Client: The target is crossover junction endodeoxyribonuclease RuvC from Chloroflexota, with this sequence: MGIDPALTTTGYAVVTADSRGSVSLLEGGLIRTKSSDSLEQRLKTINSTLSEVIEEFEPDEVAIEDLHARYRNLKTAIIMGHARGVAILAAGSADLPVHHYQPARVKNIVAGSGRADKAQMKRAVSIHLGLTTEITKDDVADAVGIAICHVQVTGAPPTN

The starting minibinder is: MSEVERFKAQLPGMAESFSRQFYKKKGGRTPEAEAKLEEALEVLAKLAASGEFITREVKLQFIQ

Structure prediction before any mutation:
């Protein structure tokens, strides 16, 4: 399961890989929260939704993107840390192993460049999944990319 | 090839996982549940063919 955490829009993807390393997408989704909601409600929504997905699909492992090396300001970094923390808690509450990947590493493994843009990532993700059309939701594509990265790094397909 | 067959060929994992979730909520693979699943897959396939990504929220509309 791959997770791209953010307070406003968290992306996630449940994938499986066969013995040949072919990746299939089981579910992709977005968890949206509003800035008008309280912080505790926004974090609860992220944690509870991810916990529901984990309960339904029973993934073997969770892959999550690390914080970026640089944020524009400290408030943005703290907010991203909150969202990331409750996502990790959902995995930890289910006793799942959590694997962390730097954004540039995900891009390099999935798209062949650590500086790949959104369009390059969507295209690469679609190729990995064998799709004829691109995934239209950027945050879902990013979460799929994180999951694919983990599959590639392990060299053996997980069941989820 | 039908739209459902194209959907299953493009996103086999999503089609399979949706079918499993659907039967789980309906309490099994009855002929009635099979007919309802096929109706739901036709709608999902049309949405996918229009370029829409099938999210969890969209899938839940058919499982409830």
């Amino acid at each position: 399961m791959g997770i791209d955490p953010a307070l406003t829009t968290t992306g996630y993807a449940v994938v499986t890989a066969d013995s040949r390393g072919s990746v299939s997408l089981l579910e992709g989704g977005l968890i949206r929260t509003k800035s008008s909601d309280s912080l505790e409600q926004r974090l609860k929504t992220i944690n509870s939704t991810l916990s529901e997905v984990i309960e339904e699909f029973e993934p073997d492992e969770v892959a999550i993107e690390d914080l970026h090396a640089r944020y524009r300001n400290l408030k943005t970094a703290i907010i991203m840390g909150h969202a990331r923390g409750v996502a990790i808690l959902a995995a930890g509450s289910a006793d799942l192993p959590v694997h962390h990947y730097q954004p540039a590493r995900v891009k390099n493994i999935v798209a062949g460049s650590g500086r790949a843009d959104k369009a390059q990532m969507k295209r690469a993700v679609s190729i990995h999944l064998g799709l004829t059309t691109e995934i239209t939701k950027d945050d879902v594509a990013d979460a799929v990319g994180i999951a694919i990265c983990h599959v590639q790094v392990t060299g053996a397909p997980p069941t989820n | 090839m039908s739209e459902v067959e194209r959907f299953k060929a493009q996103l086999p994992g999503m089609a399979e996982s949706f079918s499993r979730q659907f039967y789980k909520k309906k309490g099994g693979r009855t002929p009635e549940a099979e007919a309802k699943l096929e109706e739901a897959l036709e709608v999902l396939a049309k949405l996918a063919a229009s370029g829409e990504f099938i999210t969890r929220e969209v899938k839940l509309q058919f499982i409830q």

Consultant: All structures and binding effects here are computed rather than measured, so they may be mistaken.

Client: What does K25->R do in the binder?

Consultant: It is predicted to be neutral, so the parent sequence keeps K25. Neither lysine nor arginine at this helix 2 position makes a lasting contact with the target, and the positive charge is conserved. Binder K59 gains a hydrogen bond to the backbone of target L26, without evident benefit.

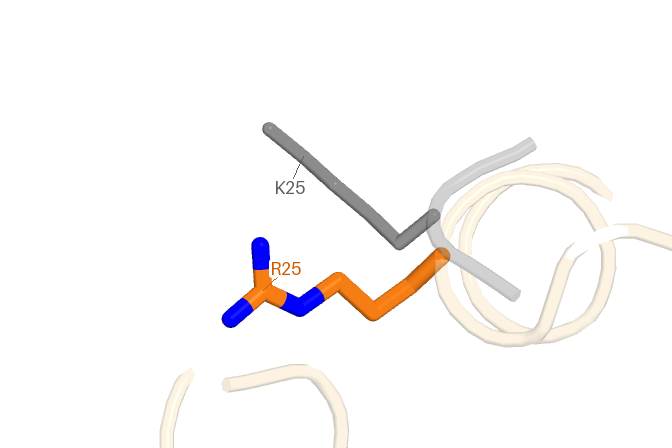
The K25->R site, with no target residue near enough to draw; close-ups show the old side chain in gray, the new one in orange and target residues in blue. Only one of the repeated predictions is pictured each time, with dashes for its possible hydrogen bonds; the text goes by what most predictions agree on, which may be fewer bonds.

Client: What about M14->F, in the same helix?

Consultant: Predicted affinity falls, and M14 stays. The methionine rests against target L25, and their backbones share a hydrogen bond. With phenylalanine, the binder cannot be placed reliably. A rigid ring may fit poorly where a flexible chain can follow the target's strand.

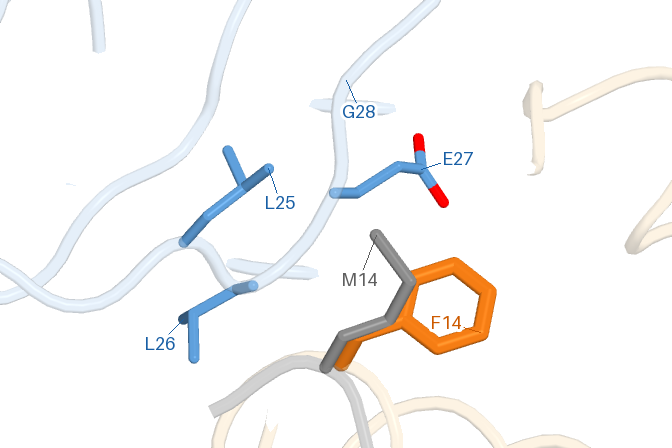
M14->F beside target L25, L26, E27 and G28.

Client: How does G13->A/S50->K/K59->M fare?

Consultant: This mutant is predicted to be beneficial and becomes the parent sequence. A13 in helix 2 only grazes target S24, L25 and L26, as glycine does. K50 in helix 3 comes just within reach of target T133, E134 and T136, while M59 in helix 4 gives up the lysine's packing and salt bridge with target E27.

Elsewhere, binder M14 adds packing on target L26, and binder Q21 engages target E27 and F57, though binder Q10 and F53 lose some contacts. Alanine may steady the helix better than glycine, but no substitution can be credited individually.

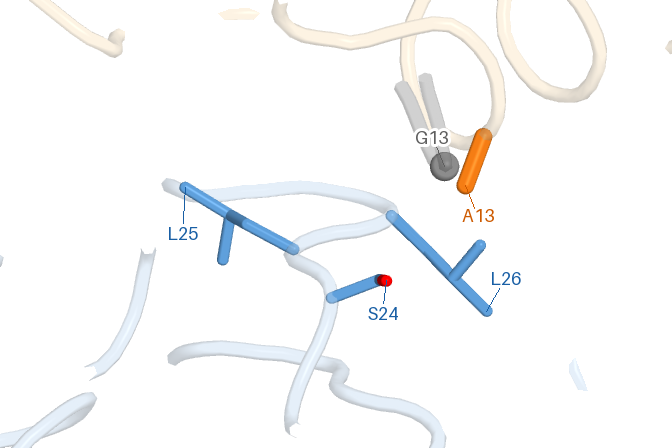
G13->A near target S24, L25 and L26.

Client: And A48->Y/E52->I/E57->V?

Consultant: The combination is predicted to be deleterious and is dropped. Y48 in helix 3 makes fuller contact with target T133. However, binder loop position 52 stops packing against target K137, and V57 in helix 4 loses the glutamate's salt bridge to target R32. Removing acidic side chains near basic target residues plausibly costs more than the tyrosine adds.

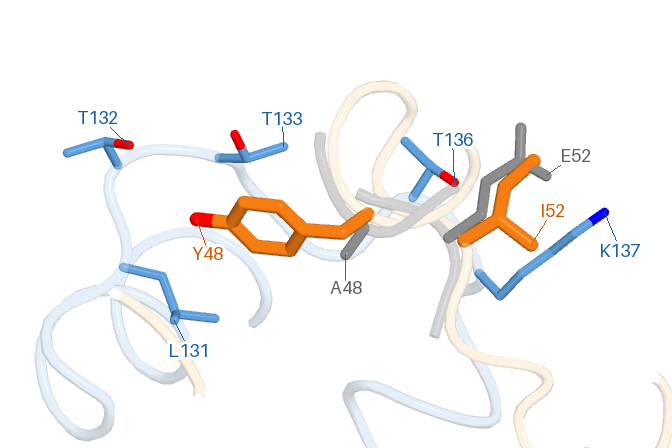
A48->Y and E52->I with target L131, T132, T133, T136 and K137.

Client: What happens with M14->W/S17->I/E52->N?

Consultant: Predicted affinity falls sharply, so the parent sequence stands. No dependable binding arrangement emerges. In the parent sequence, M14 lies against target L25 and L26, S17 hydrogen-bonds to the backbone of target L26, and binder E52 meets target K137. Isoleucine lacks serine's hydroxyl, and tryptophan again puts a ring at position 14. Either could disturb helix 2, though their effects cannot be separated from the loop change.

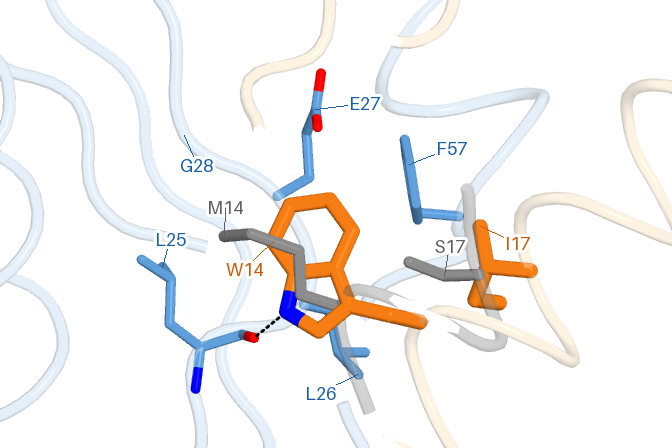
M14->W and S17->I with target L25 through G28 and F57.

Client: What is the effect of T55->L?

Consultant: It is predicted to be deleterious, and threonine is retained. Leucine at this helix 4 position preserves packing on target E27 and the backbone pairing with target G28, but cannot make threonine's side-chain hydrogen bond to the G28 backbone. That loss may matter in this setting, together with several contacts lost along binder helix 2.

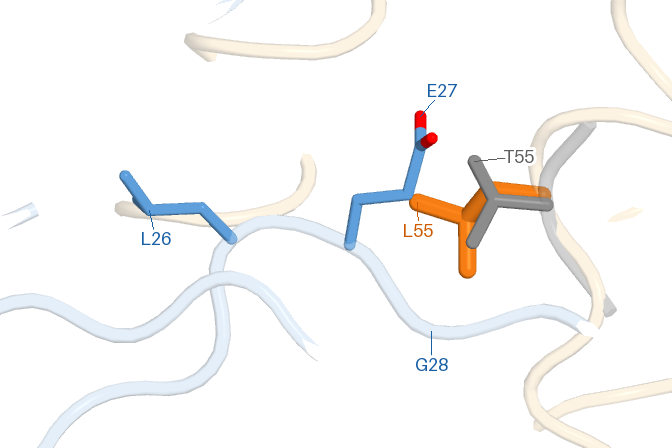
T55->L next to target L26, E27 and G28.

Client: How about K50->H/T55->Q/R56->H?

Consultant: This is predicted to be strongly deleterious and is not carried forward. In the parent sequence, T55 and R56 both lean on target E27, T55 also bonds to target G28, and K50 is peripheral. The mutant has no trustworthy placement. Changing neighboring contact residues in helix 4 may undo its fit against the strand.

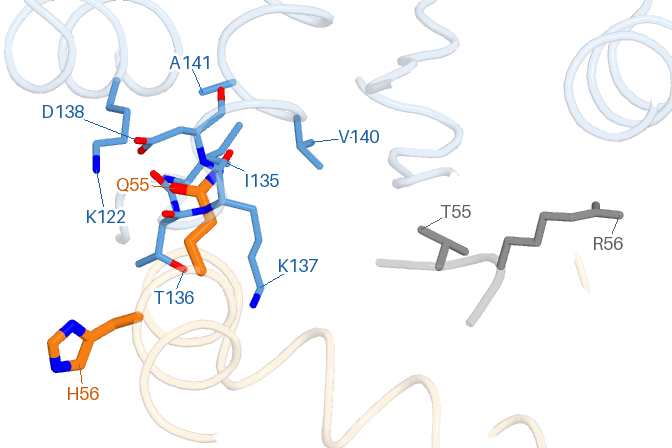
R56->H and T55->Q laid onto the parent sequence's pose, with target K122, I135 through D138, V140 and A141.

Client: What comes of A49->M/E52->R/I54->V?

Consultant: Predicted affinity falls a long way, and the parent sequence is unchanged. There, the backbone of A49 bonds to target T133, binder E52 contacts target K137, and I54 sits against target L30. The mutant's position is uncertain, so any explanation is tentative: arginine could repel K137, methionine could crowd the end of helix 3, and valine offers less surface to L30.

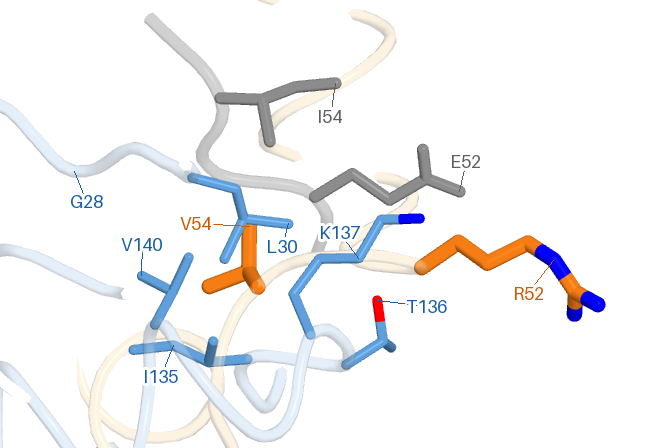
I54->V and E52->R overlaid on the parent sequence's pose, with target G28, L30, I135, T136, K137 and V140.

Client: And A49->L/E52->P/F53->E?

Consultant: It is predicted to be highly deleterious and is set aside, with no convincing complex. Binder F53 normally reaches from its loop to target L25, L131 and I135. Glutamate would put a charge into that hydrophobic patch, which is usually costly. Proline could also distort the loop, so the loss cannot be assigned to position 53 alone.

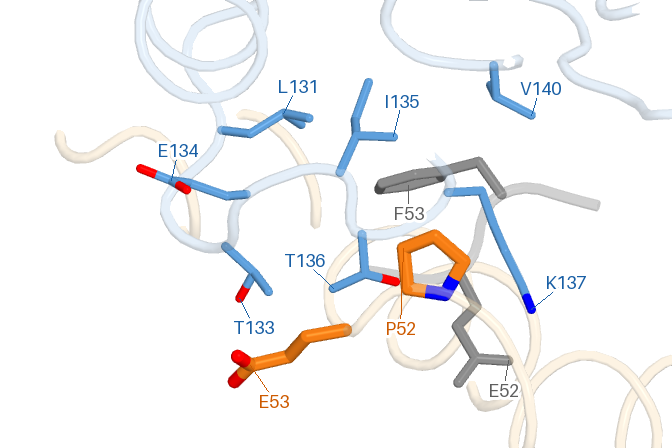
F53->E and E52->P placed on the parent sequence's pose, with target L131, T133 through K137 and V140.

Client: What does K50->L/E52->Q/T55->Y give?

Consultant: A large fall in predicted affinity, so none of these is kept. The mutant's contacts cannot be read with confidence. Tyrosine may be too bulky for the place where binder T55 meets target E27 and G28, and glutamine removes a negative charge beside target K137.

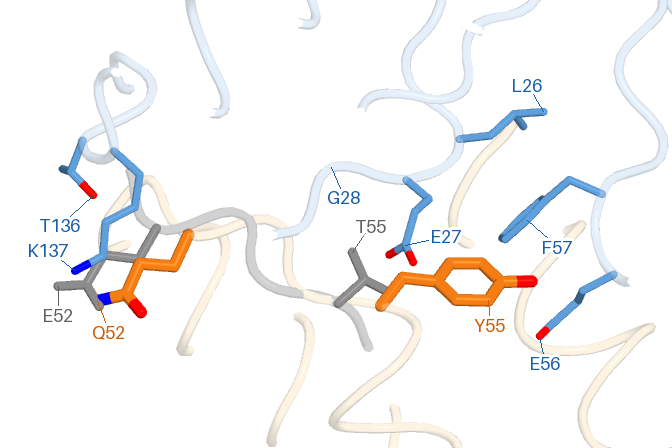
T55->Y and E52->Q with target L26, E27, G28, E56, F57, T136 and K137.

Client: What about G51->A by itself?

Consultant: It is predicted to be strongly deleterious, and glycine stays. This binder loop residue hydrogen-bonds through its backbone to target T136, and one added methyl group leaves no reliable bound arrangement. Glycine permits close approaches and backbone angles that other residues disfavor, and the loop probably depends on one of those properties.

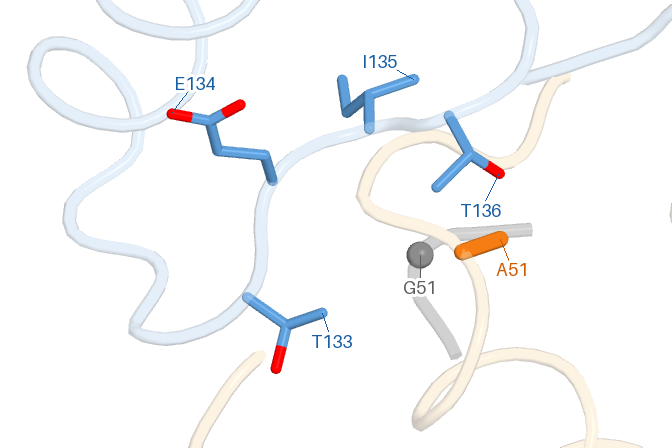
G51->A laid onto the parent sequence's pose, beside target T133, E134, I135 and T136.

Client: How does A13->P/K24->M/E52->R turn out?

Consultant: Predicted affinity falls steeply, and the mutant is discarded. It has no settled position on the target, and each substitution is a possible cause. Proline may disturb helix 2 near target S24 through L26, methionine cannot form binder K24's salt bridge to target E56, and arginine again brings positive charge toward target K137.

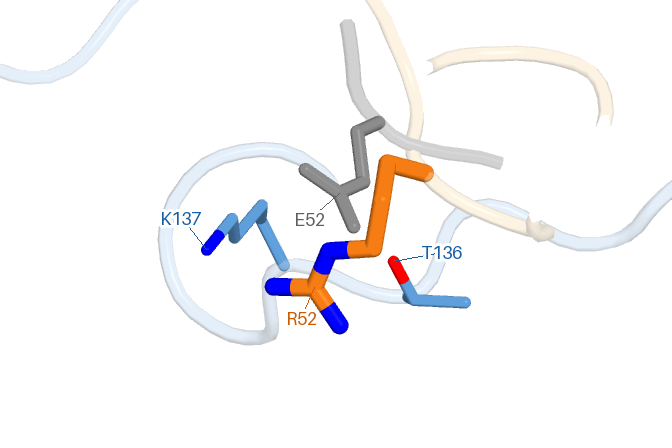
E52->R overlaid on the parent sequence's pose, with target T136 and K137.

Client: What does R20->Y do?

Consultant: It is predicted to be neutral, and the parent sequence keeps R20. Tyrosine gives up this helix 2 position's salt bridge to target E56 and finds no regular partner. Meanwhile, binder K25 forms a bridge to E56, and binder S17 and Q21 rearrange their contacts. Basic residues along this helix may be able to stand in for one another.

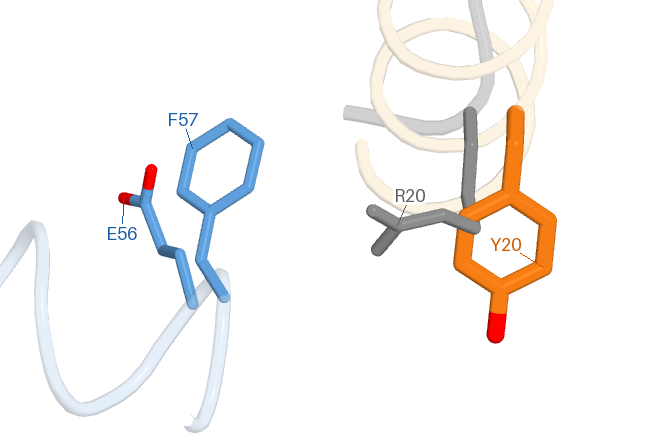
R20->Y near target E56 and F57.

Client: And I63->T?

Consultant: Predicted affinity rises, and T63 enters the parent sequence. Neither residue at this helix 4 position holds a contact with the target, so direct interactions do not explain the gain. Elsewhere, binder K25 bridges to target E56, the backbone of binder K50 bonds to target T136, and binder T55 bonds to target E27, while binder S17 and Q21 lose contacts. A subtle shift in how the binder sits is possible.

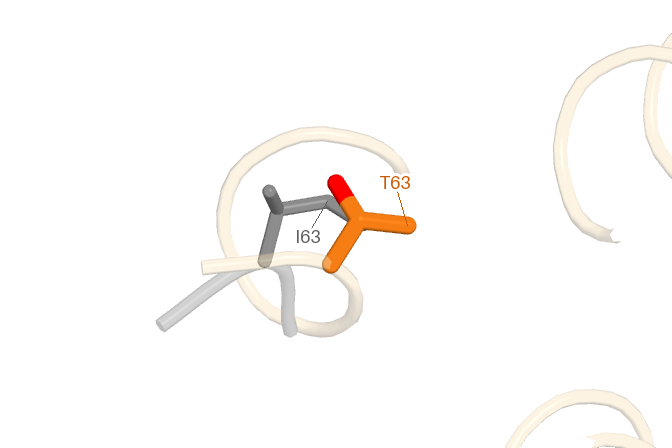
The I63->T site, with no target residue near enough to draw.

Client: What happens with G51->D?

Consultant: It is predicted to be severely deleterious and is rejected. Aspartate packs against target I135 and T136 and hydrogen-bonds to T136, but glycine's backbone bonds to that residue disappear. Binder F53 also trades target L131 for V140, and binder T55 loses a bond to target E27. As with alanine, a side chain here seems to disrupt the loop's fit, and the new contacts do not compensate.

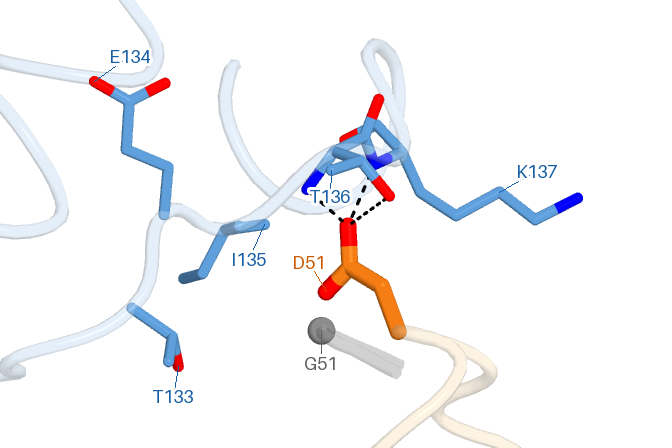
G51->D beside target T133 through K137.

Client: How does Q21->R fare?

Consultant: This substitution is predicted to be beneficial and joins the parent sequence. Arginine keeps the glutamine's contact with target F57 and adds packing and a salt bridge with target E56. Its long chain and charged tip appear well suited to an aromatic residue beside an acidic one.

The backbones of binder F53 and I54 also gain hydrogen bonds with the backbone of target G28, which may contribute. Some contacts go, including binder M14's backbone bond with target L25 and binder E52's packing on target K137.

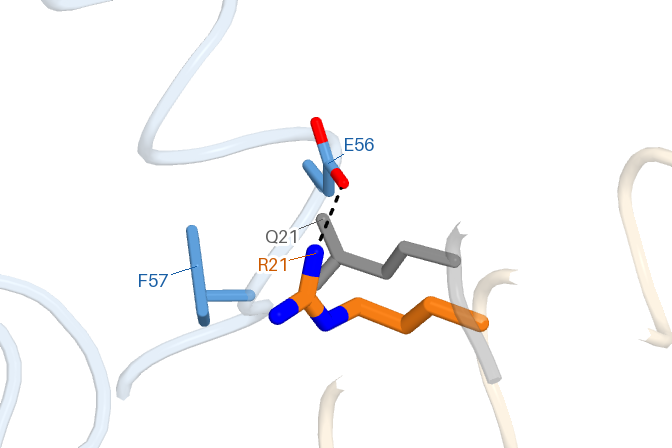
Q21->R with target E56 and F57.

Client: What does T55->L do in this parent sequence?

Consultant: Here it is predicted to be neutral, and T55 remains. Leucine replaces hydrogen bonds to target E27 with packing. Binder I54 and R56 each lose a backbone bond, but I54 now lies against target L30 and V140, and R56 against target T49. That extra packing may offset the lost bonds, which would explain why the same substitution lowers predicted affinity in the earlier background but not in this one.

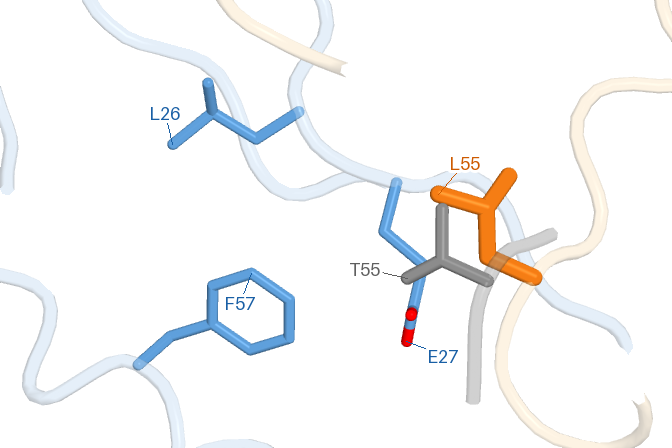
T55->L with target L26, E27 and F57.

Client: What about Q10->E/I54->D/F62->Y?

Consultant: Predicted affinity rises, making this mutant the parent sequence. E10 in helix 1 keeps a hydrogen bond to target T132, adds one to its backbone, and packs against target L131. D54 preserves the loop's backbone pairing with target G28 and its contact with G29, despite bringing a like charge near target E27. Position 62 in helix 4 has no persistent contact before or after. The added grip at E10 is a plausible reason, but the substitutions are not assessed separately.

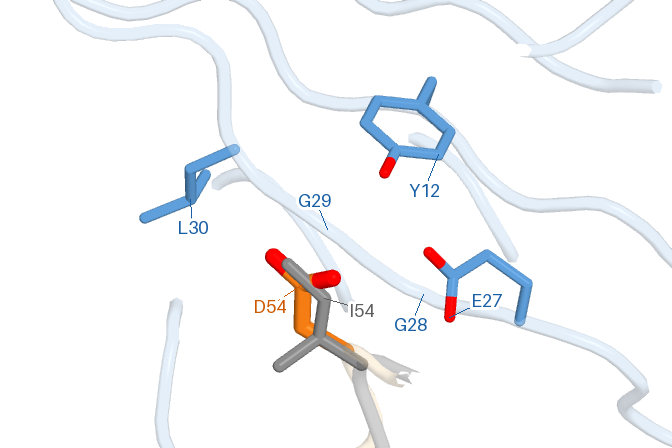
I54->D among target Y12, E27, G28, G29 and L30.

Client: And G51->D in this background?

Consultant: Predicted affinity again falls sharply, so G51 is retained. Aspartate touches and hydrogen-bonds to target T136 at the expense of the backbone bonds, and binder F53 once more loses target L131. Gains at binder M14, and between F53 and target G28, do not rescue it. The repeated pattern suggests that the loop needs glycine's geometry.

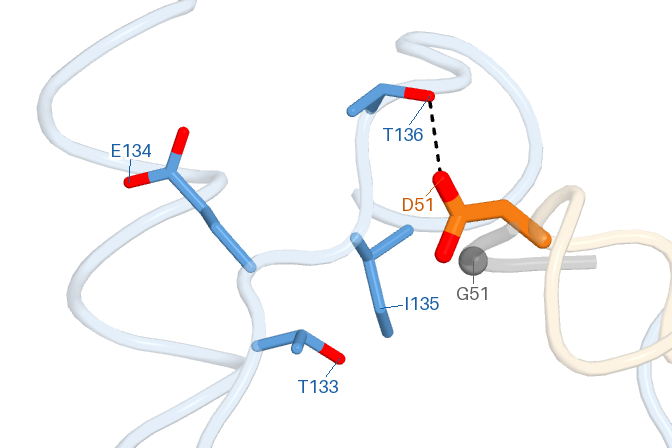
G51->D with target T133, E134, I135 and T136.

Client: Which design is best overall?

Consultant: The one carrying Q10->E/G13->A/Q21->R/S50->K/I54->D/K59->M/F62->Y/I63->T. It is predicted to bind far better than the starting design, and its interface is modelled with confidence.

Its sequence is: MSEVERFKAELPAMAESFSRRFYKKKGGRTPEAEAKLEEALEVLAKLAAKGEFDTREVMLQYTQ

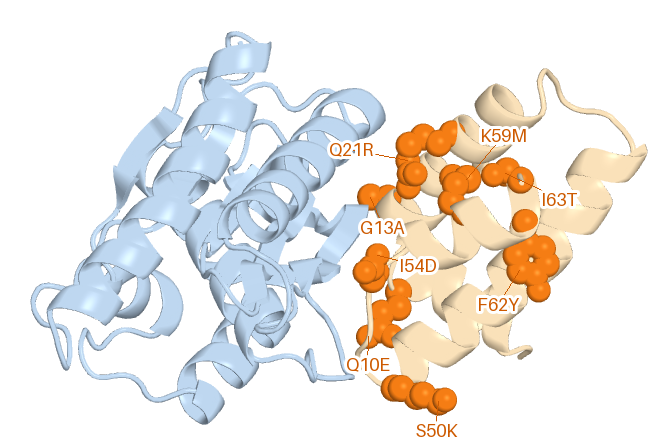
The whole final complex, with the target in pale blue, the binder in pale orange and side chains that differ from the start as orange spheres.

Client: What does this target want from a binder?

Consultant: The predictions favor a binder loop that bonds through its backbone, with glycine at 51 against target T136 and positions 53 and 54 against target G28. They also favor hydrophobic cover: binder F53 on target L25, L131 and I135, binder L11 on target L131, and a flexible methionine at 14 on target L25 and L26.

Around that core, they favor arginine at 21 against target E56 and F57, with binder K25 also bridging to E56 and binder R56 to the target's E52. Threonine at 55 supplies hydrogen bonds to target E27, although leucine is tolerated in one background. A hydrogen-bonding side chain at 10, such as glutamate, suits target T132.

The clearest things to avoid are replacing G51 and putting an aromatic ring at 14. Charge at 53, arginine at binder position 52, bulky residues at 55 and proline at 13 or 52 also look unfavorable, though those predictions come only from mutants with several substitutions.